# Side-chain replacements in a minibinder against a cytochrome c domain

The target is a cytochrome c domain-containing protein from Vibrionaceae.

Target sequence: MKPLLVLSLTALSICLSHSVKAEQLRGQQLYQSLCTSCHGPKGHGDGIVGKALPEQPGNIYQGLNSWLESEAELIDTVLNGNEGMPAWGSVLSEQEVKLIFTYIEQVNE

Starting binder: MTEEEKEILESIKDVWDELAEKMKKDGQGEKIKLMYELQIEAIESGELDPNTILEDEDVKDDLYEVILNQ

Backbone model:
Amino acid sequence: MKPLLVLSLTALSICLSHSVKAEQLRGQQLYQSLCTSCHGPKGHGDGIVGKALPEQPGNIYQGLNSWLESEAELIDTVLNGNEGMPAWGSVLSEQEVKLIFTYIEQVNE
Amino acid sequence: MTEEEKEILESIKDVWDELAEKMKKDGQGEKIKLMYELQIEAIESGELDPNTILEDEDVKDDLYEVILNQ
């Protein structure tokens, strides 16, 4: 048996496993550390810090499930910010914002 | 606060310090400062549980990888 073939299959399996687990943890970690205090534990815009802000943070979960808004528009809002929310584009990639949104969907199930 | 909660709070401060440095270049300094100050104040007053922000110290290193690798 060729050791190169076995090593290749093993490496691919390990990378796939780590990638999926890391993406799930990254979404949860990013949301909890960066967003929860303002947007609340489930993305409803009801976080304790959010209540102290001049403008109430948005309900992310409602936006994700609205037929009137696209995910792309919500991603752009996170990356570009608005009057009350900083622009996260220098810290978060589009893919990381998608992971955050996936976590919000999961925590509301 | 318990000693564990104090350690988590220091980790939260460290994360926000890195965020402030990174986002300062984009003119986000006042927004980040306000969010940071309000978050710390809420934790110190007991209104916000620091464990909801960082579950444990091991998560901090993973967050730094995300923040610093942009």
């Amino acid at each position: 048996m060729k050791p190169l073939l076995v090593l290749s299959l093993t490496a691919l399996s390990i990378c796939l496993s780590h990638s999926v687990k890391a993406e799930q943890l990254r979404g949860q970690q990013l949301y909890q550390s960066l967003c929860t205090s303002c947007h609340g534990p489930k993305g409803h815009g009801d976080g304790i810090v959010g209540k102290a802000l001049p403008e109430q943070p948005g309900n992310i979960y409602q936006g994700l499930n609205s037929w009137l808004e696209s995910e792309a528009e919500l991603i752009d809002t996170v990356l570009n910010g608005n009057e009350g929310m900083p622009a996260w584009g220098s810290v978060l990639s589009e893919q990381e914002v998608k992971l955050i949104f996936t976590y919000i969907e999961q925590v509301n199930e | 606060m318990t000693e564990e909660e104090k350690e988590i709070l220091e980790s939260i401060k460290d994360v926000w310090d890195e965020l402030a440095e990174k986002m300062k270049k984009d003119g986000q300094g006042e927004k980040i400062k306000l969010m940071y100050e309000l978050q710390i104040e809420a934790i110190e007053s007991g209104e916000l549980d620091p464990n909801t922000i960082l579950e444990d110290e091991d998560v901090k290193d993973d967050l730094y990888e995300v923040i610093l690798n942009q």

All structures and binding effects described here are inferred by computation, not observed in experiments.

## 1. Thr52→Glu/Leu63→Val

This mutant of the starting binder is predicted to improve binding and becomes the template. Glu52, in a loop, grazes target Gln32 as threonine did, and also Thr36. In helix 3, the smaller Val63 trades packing against target Ser33 for light contact with Gln29 and Ser33. The benefit may be indirect, since binder Trp16 and Leu19 now pack against target Leu34 and Trp88, respectively.

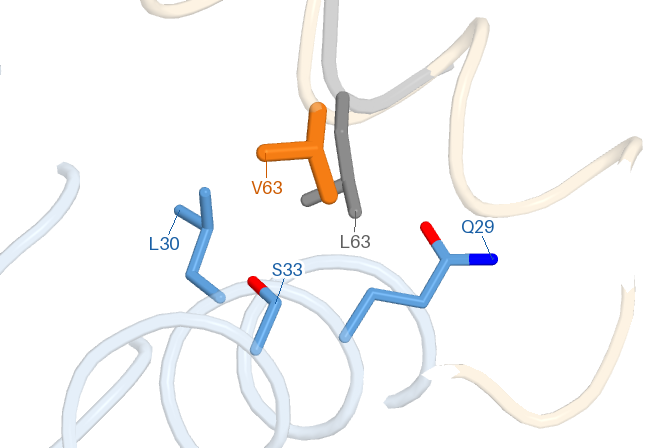
Leu63→Val near target Gln29, Leu30 and Ser33, with the old side chain gray, the new one orange and target residues blue. The close-ups each come from a single predicted structure, whose polar contacts are dashed; the text follows the consensus of the predictions, so the two can differ.

## 2. Met23→Leu/Gln28→Asp

Predicted binding improves, and both replacements enter the template. Leu23 keeps methionine's hydrophobic contacts with target Pro86, Trp88 and Val91. Asp28, in helix 2, stops packing on target Ala87 but retains the hydrogen bond to its backbone. Binder Lys22 and Lys25 gain hydrogen bonds to target Ser90 and Asn80, respectively, perhaps outweighing the lost contacts of binder Trp16 and Asp26.

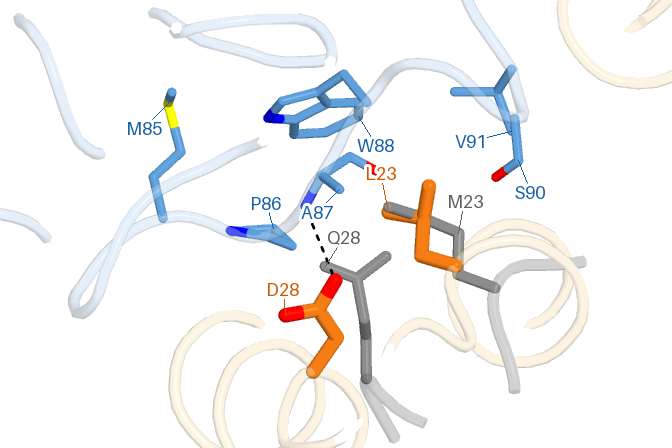
Met23→Leu/Gln28→Asp beside target Pro86, Ala87, Trp88 and Val91.

## 3. Lys31→Tyr/Glu52→Asp

The pair is predicted to impair binding severely. Lys31, in helix 2, hydrogen-bonds to the backbone of target Asn82 and Glu83. Tyrosine bonds to Gly84 instead and adds packing on Leu53 and Pro54, while binder Lys25 loses its hold. Asp52 still only brushes target Gln32. A ring may be a poor substitute for a flexible amine among backbone carbonyls.

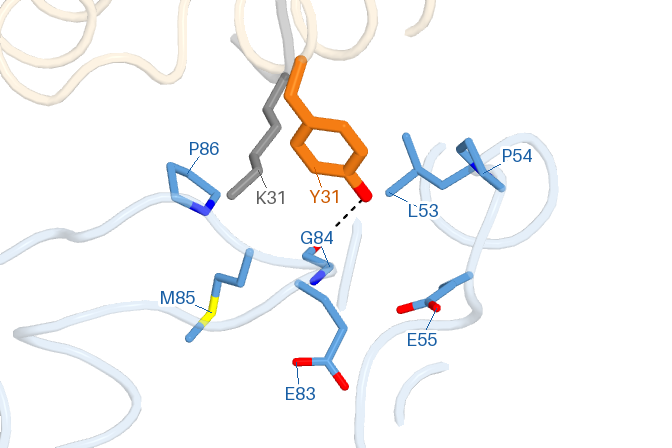
Lys31→Tyr among target Leu53, Pro54, Glu83, Gly84 and Pro86.

## 4. Gln39→Met/Val66→Arg

A large loss of binding is predicted for this mutant. Met39 preserves packing on target Ser37 and Val49 but gives up glutamine's hydrogen bond to Ser37. Arg66 leaves target Leu30 and forms a salt bridge with Glu96, at the price of approaching the like-charged Arg26. Binder Ile53 also loses its backbone bond to target Ser33. The salt bridge apparently cannot repay these costs.

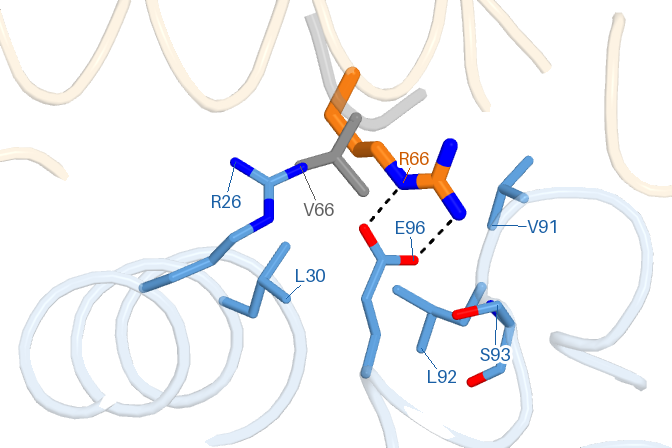
Val66→Arg near target Arg26, Leu30 and Glu96.

## 5. Asp28→Thr/Ile32→Met

These helix 2 replacements are predicted to impair binding greatly. Thr28 keeps the bond to the backbone of target Ala87, and Met32 reaches beyond target Pro86 to Trp88 and Val91. The binder shifts, however, and despite new contacts elsewhere its Leu19 loses target Leu34, Trp88 and Val91. The longer methionine may compete for a surface that is already filled.

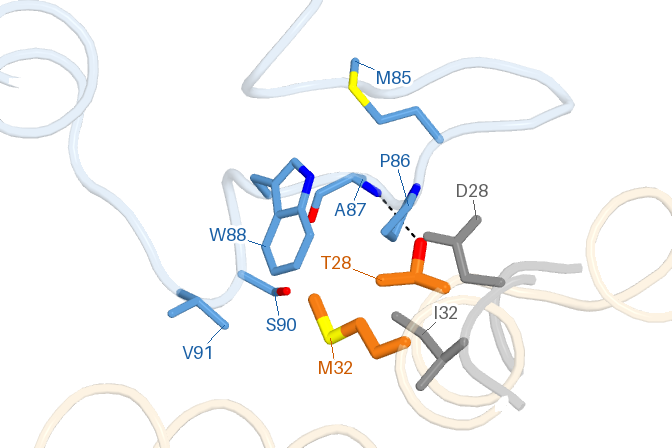
Asp28→Thr/Ile32→Met beside target Pro86, Ala87, Trp88 and Val91.

## 6. Leu48→Lys/Leu54→Gln

Modelled binding is much poorer, and the mutant cannot be placed reliably on the target. In the template, binder Leu48 packs against target Ile48, and binder Leu54 skims target Ser33. Making both loop residues polar might remove useful packing or disturb the binder's fold, but the new contacts are unknown.

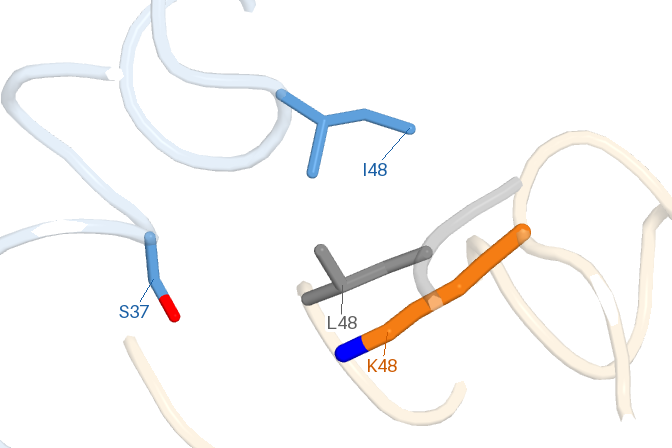
Leu48→Lys near target Ser37 and Ile48.

## 7. Lys22→Arg/Glu52→Met

This combination is predicted to impair binding. Arg22, in helix 1, reproduces lysine's packing on target Val91 and its backbone bond to Ser90. Met52 remains peripheral, near target Gln32 and Thr36. Binder Val63 loses target Ser33 while Asp62 gains target Gln29, small changes that do not clearly explain the result.

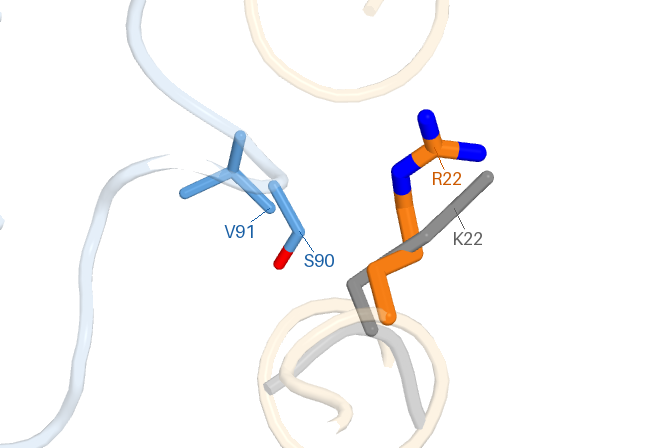
Lys22→Arg beside target Ser90 and Val91.

## 8. Val15→Pro/Leu19→Tyr

The prediction is a severe impairment of binding, with no dependable arrangement of the complex. In the template, Val15 lies at the edge of target Leu34, while Leu19 packs against target Leu34, Trp88 and Val91. Proline could disrupt helix 1, and tyrosine could overfill this hydrophobic patch.

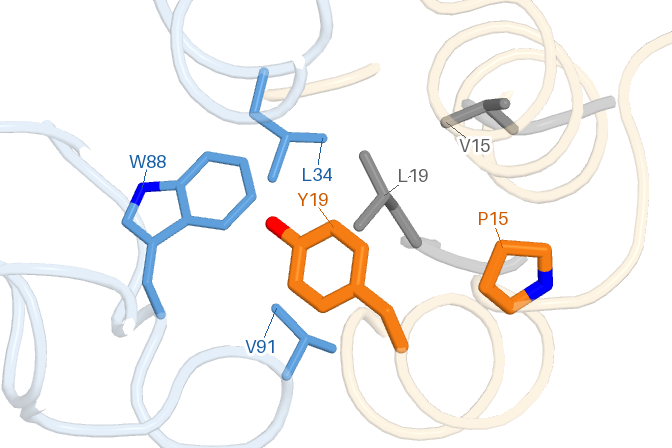
Val15→Pro/Leu19→Tyr laid onto the template's pose, with target Leu34, Trp88 and Val91.

## 9. Leu34→Arg/Asp62→Ser

Here predicted binding falls sharply. Binder Leu34 packs on target Leu53 and Pro54, whereas arginine only grazes Leu53. Ser62 turns a marginal contact with target Gln29 into a hydrogen bond, but binder Lys31 loses its packing and Ile53 its backbone bond. Placing a charge against a nonpolar patch is a plausible cause.

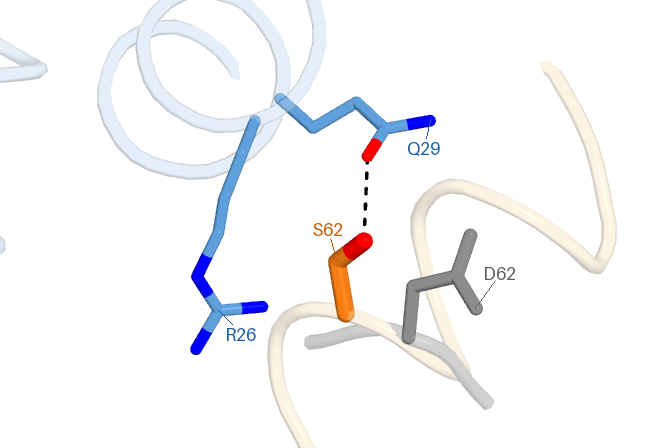
Asp62→Ser near target Arg26 and Gln29.

## 10. Lys22→Met/Val66→Trp

The mutant is predicted to impair binding markedly. Met22 keeps lysine's contacts, but Trp66 packs on target Val91 in place of Leu30. Although binder Val63 picks up target Leu30, binder Ile53 loses target Ser33 and Gln70 stops packing on target Val91. As with arginine, a large residue at position 66 may unsettle the neighbouring contacts.

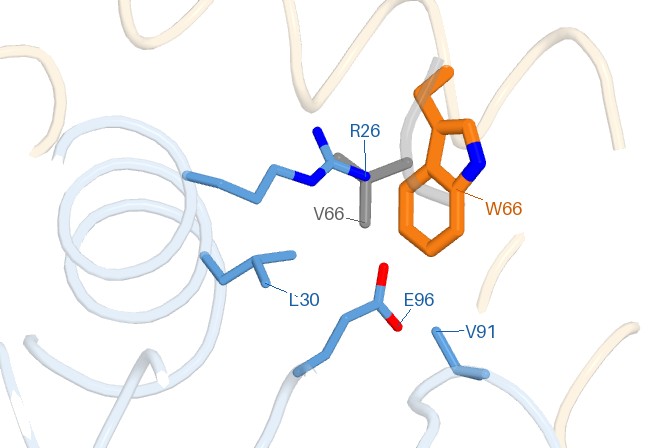
Val66→Trp with the old binder laid onto the new pose, near target Arg26, Leu30, Val91 and Glu96.

## 11. Leu38→Trp/Gln39→Tyr

These aromatic replacements greatly impair predicted binding and leave the binder's position uncertain. In the template, Leu38 packs on target Val49 and Ala52, and Gln39 hydrogen-bonds to target Ser37. Adjacent rings may be too bulky for this face of helix 2.

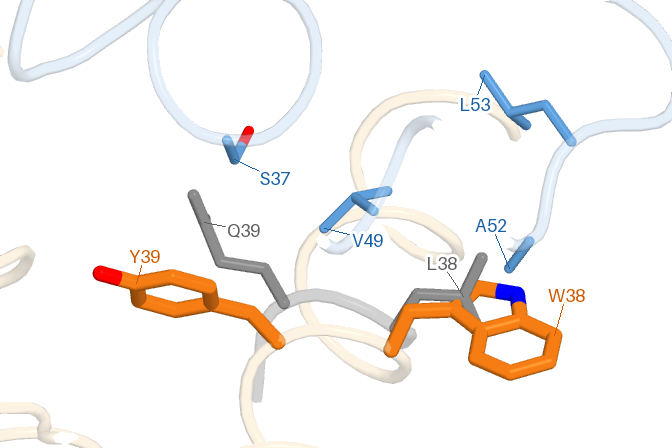
Leu38→Trp/Gln39→Tyr near target Ser37, Val49, Ala52 and Leu53.

## 12. Val15→Leu/Leu23→Met

An improvement in binding is predicted, and this mutant becomes the template. Leu15 lightly touches target Ser33 as well as Leu34. The restored Met23 covers the same target residues as leucine, while binder Leu38 gains target Leu53 and Val66 gains target Glu96. Opposite replacements at position 23 have now each appeared in a favorable pair, suggesting that either residue fits, although neither is tested alone.

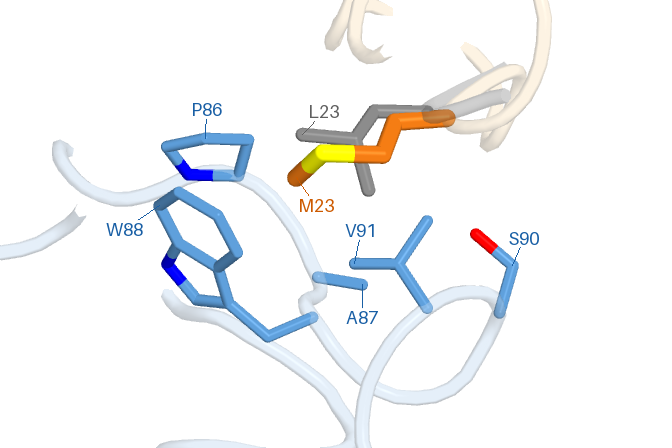
Leu23→Met against target Pro86, Trp88 and Val91.

## 13. Ile53→Thr/Leu54→Asn

This loop mutant is predicted to impair binding substantially. Ile53 packs on target Ser33 and Ser37 and makes a backbone-to-backbone hydrogen bond with Ser33. Thr53 merely brushes target Gln32, and Asn54 has no lasting contact, though binder Asp62 gains a bond to target Gln29. The hydrophobic side chains may hold the loop where its backbone can bond.

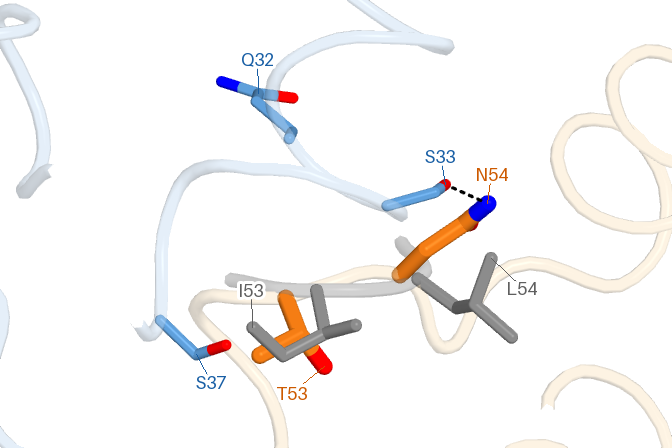
Ile53→Thr/Leu54→Asn near target Gln32, Ser33 and Ser37.

## 14. Lys31→Ser/Gln70→His

Binding is predicted to suffer heavily. Ser31 seems too short to reach the backbone of target Asn82 and Glu83, and binder Lys25 again lets go. At the binder's C-terminus, His70 adds packing on target Ser93 but exchanges glutamine's hydrogen bond to Glu96 for one to the Gly89 backbone. Either replacement could account for the decline.

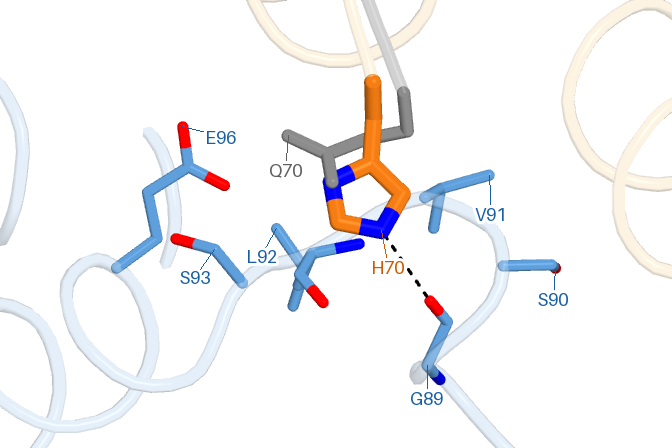
Gln70→His beside target Gly89, Val91, Leu92, Ser93 and Glu96.

## 15. Lys25→Val/Gln70→Arg

These replacements bring a steep drop in predicted binding. Lys25 bonds to the backbone of target Asn80 and packs on Ala87, whereas valine makes no steady contact. Arg70, like histidine, bonds to target Gly89 instead of Glu96, despite a charge that complements glutamate. Binder Trp16 and Asp26 regain contacts while Lys22 and Leu38 lose some. The missing polar anchors probably contribute.

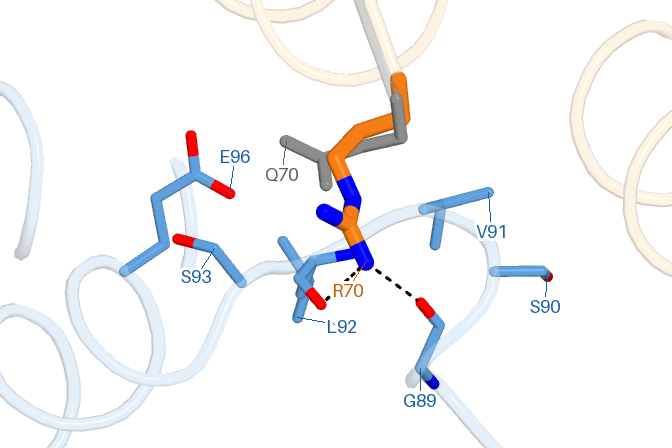
Gln70→Arg beside target Gly89, Val91, Leu92, Ser93 and Glu96.

## 16. Leu19→Met/Lys31→Arg

This conservative pair is predicted to impair binding. Met19 keeps target Leu34 and Trp88 but loses Val91. Arg31 retains the bond to the backbone of target Glu83 and adds packing on Met85, yet loses Asn82. Shape therefore seems to matter here, beyond hydrophobicity or charge.

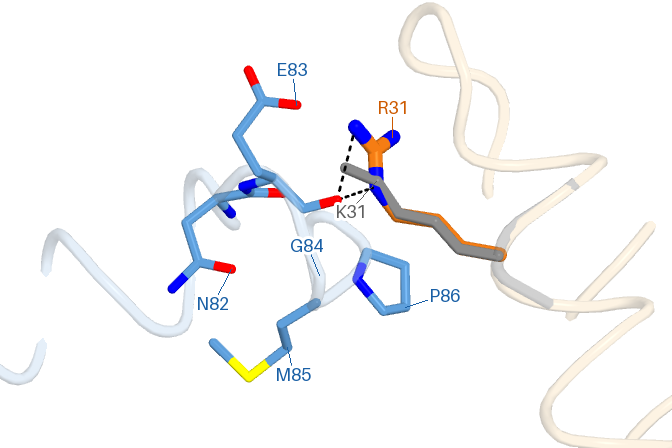
Lys31→Arg beside target Asn82, Glu83, Met85 and Pro86.

## What the predictions favor

Mutant 12 is the best design, with a confidently modelled interface and much better predicted binding than the starting binder. It carries Val15→Leu/Gln28→Asp/Thr52→Glu/Leu63→Val.

Final binder: MTEEEKEILESIKDLWDELAEKMKKDGDGEKIKLMYELQIEAIESGELDPNEILEDEDVKDDVYEVILNQ

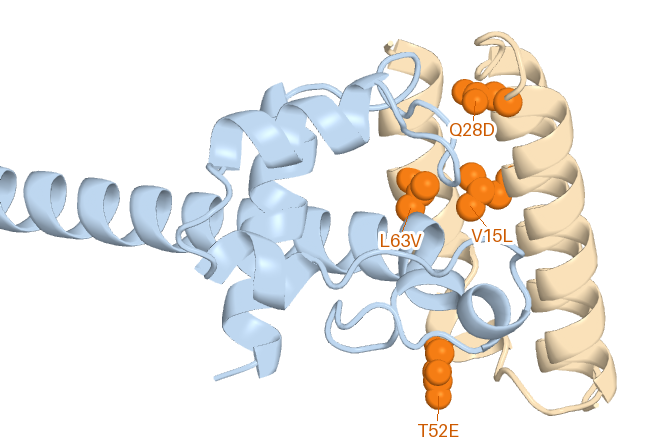
The final complex, with the target pale blue, the binder pale orange and side chains that differ from the start as orange spheres.

Because every replacement comes in a pair, preferences at single positions remain inferences. The predictions favor medium-sized hydrophobic side chains over target Pro86, Trp88 and Val91, supplied by binder Leu19, Met23 (or leucine) and Ile32. Binder Leu34 and Leu38 cover the nonpolar surface around target Val49 and Leu53, Ile53 holds against target Ser33, and small valines at 63 and 66 suit target Gln29 and Leu30.

Around this packing, the target appears to want hydrogen-bonding groups of the right reach. Binder Lys25, Asp28 and Lys31 engage the backbone of the target loop from Asn80 to Ala87, while binder Gln39 and Gln70 meet target Ser37 and Glu96, respectively.

The predictions argue against aromatic bulk at binder positions 19, 31, 38, 39 and 66, proline within helix 1, arginine at 34 or 66, and polar replacements of the hydrophobic loop residues 48, 53 and 54. A new salt bridge or extra packing seems to be worth little when it displaces these contacts.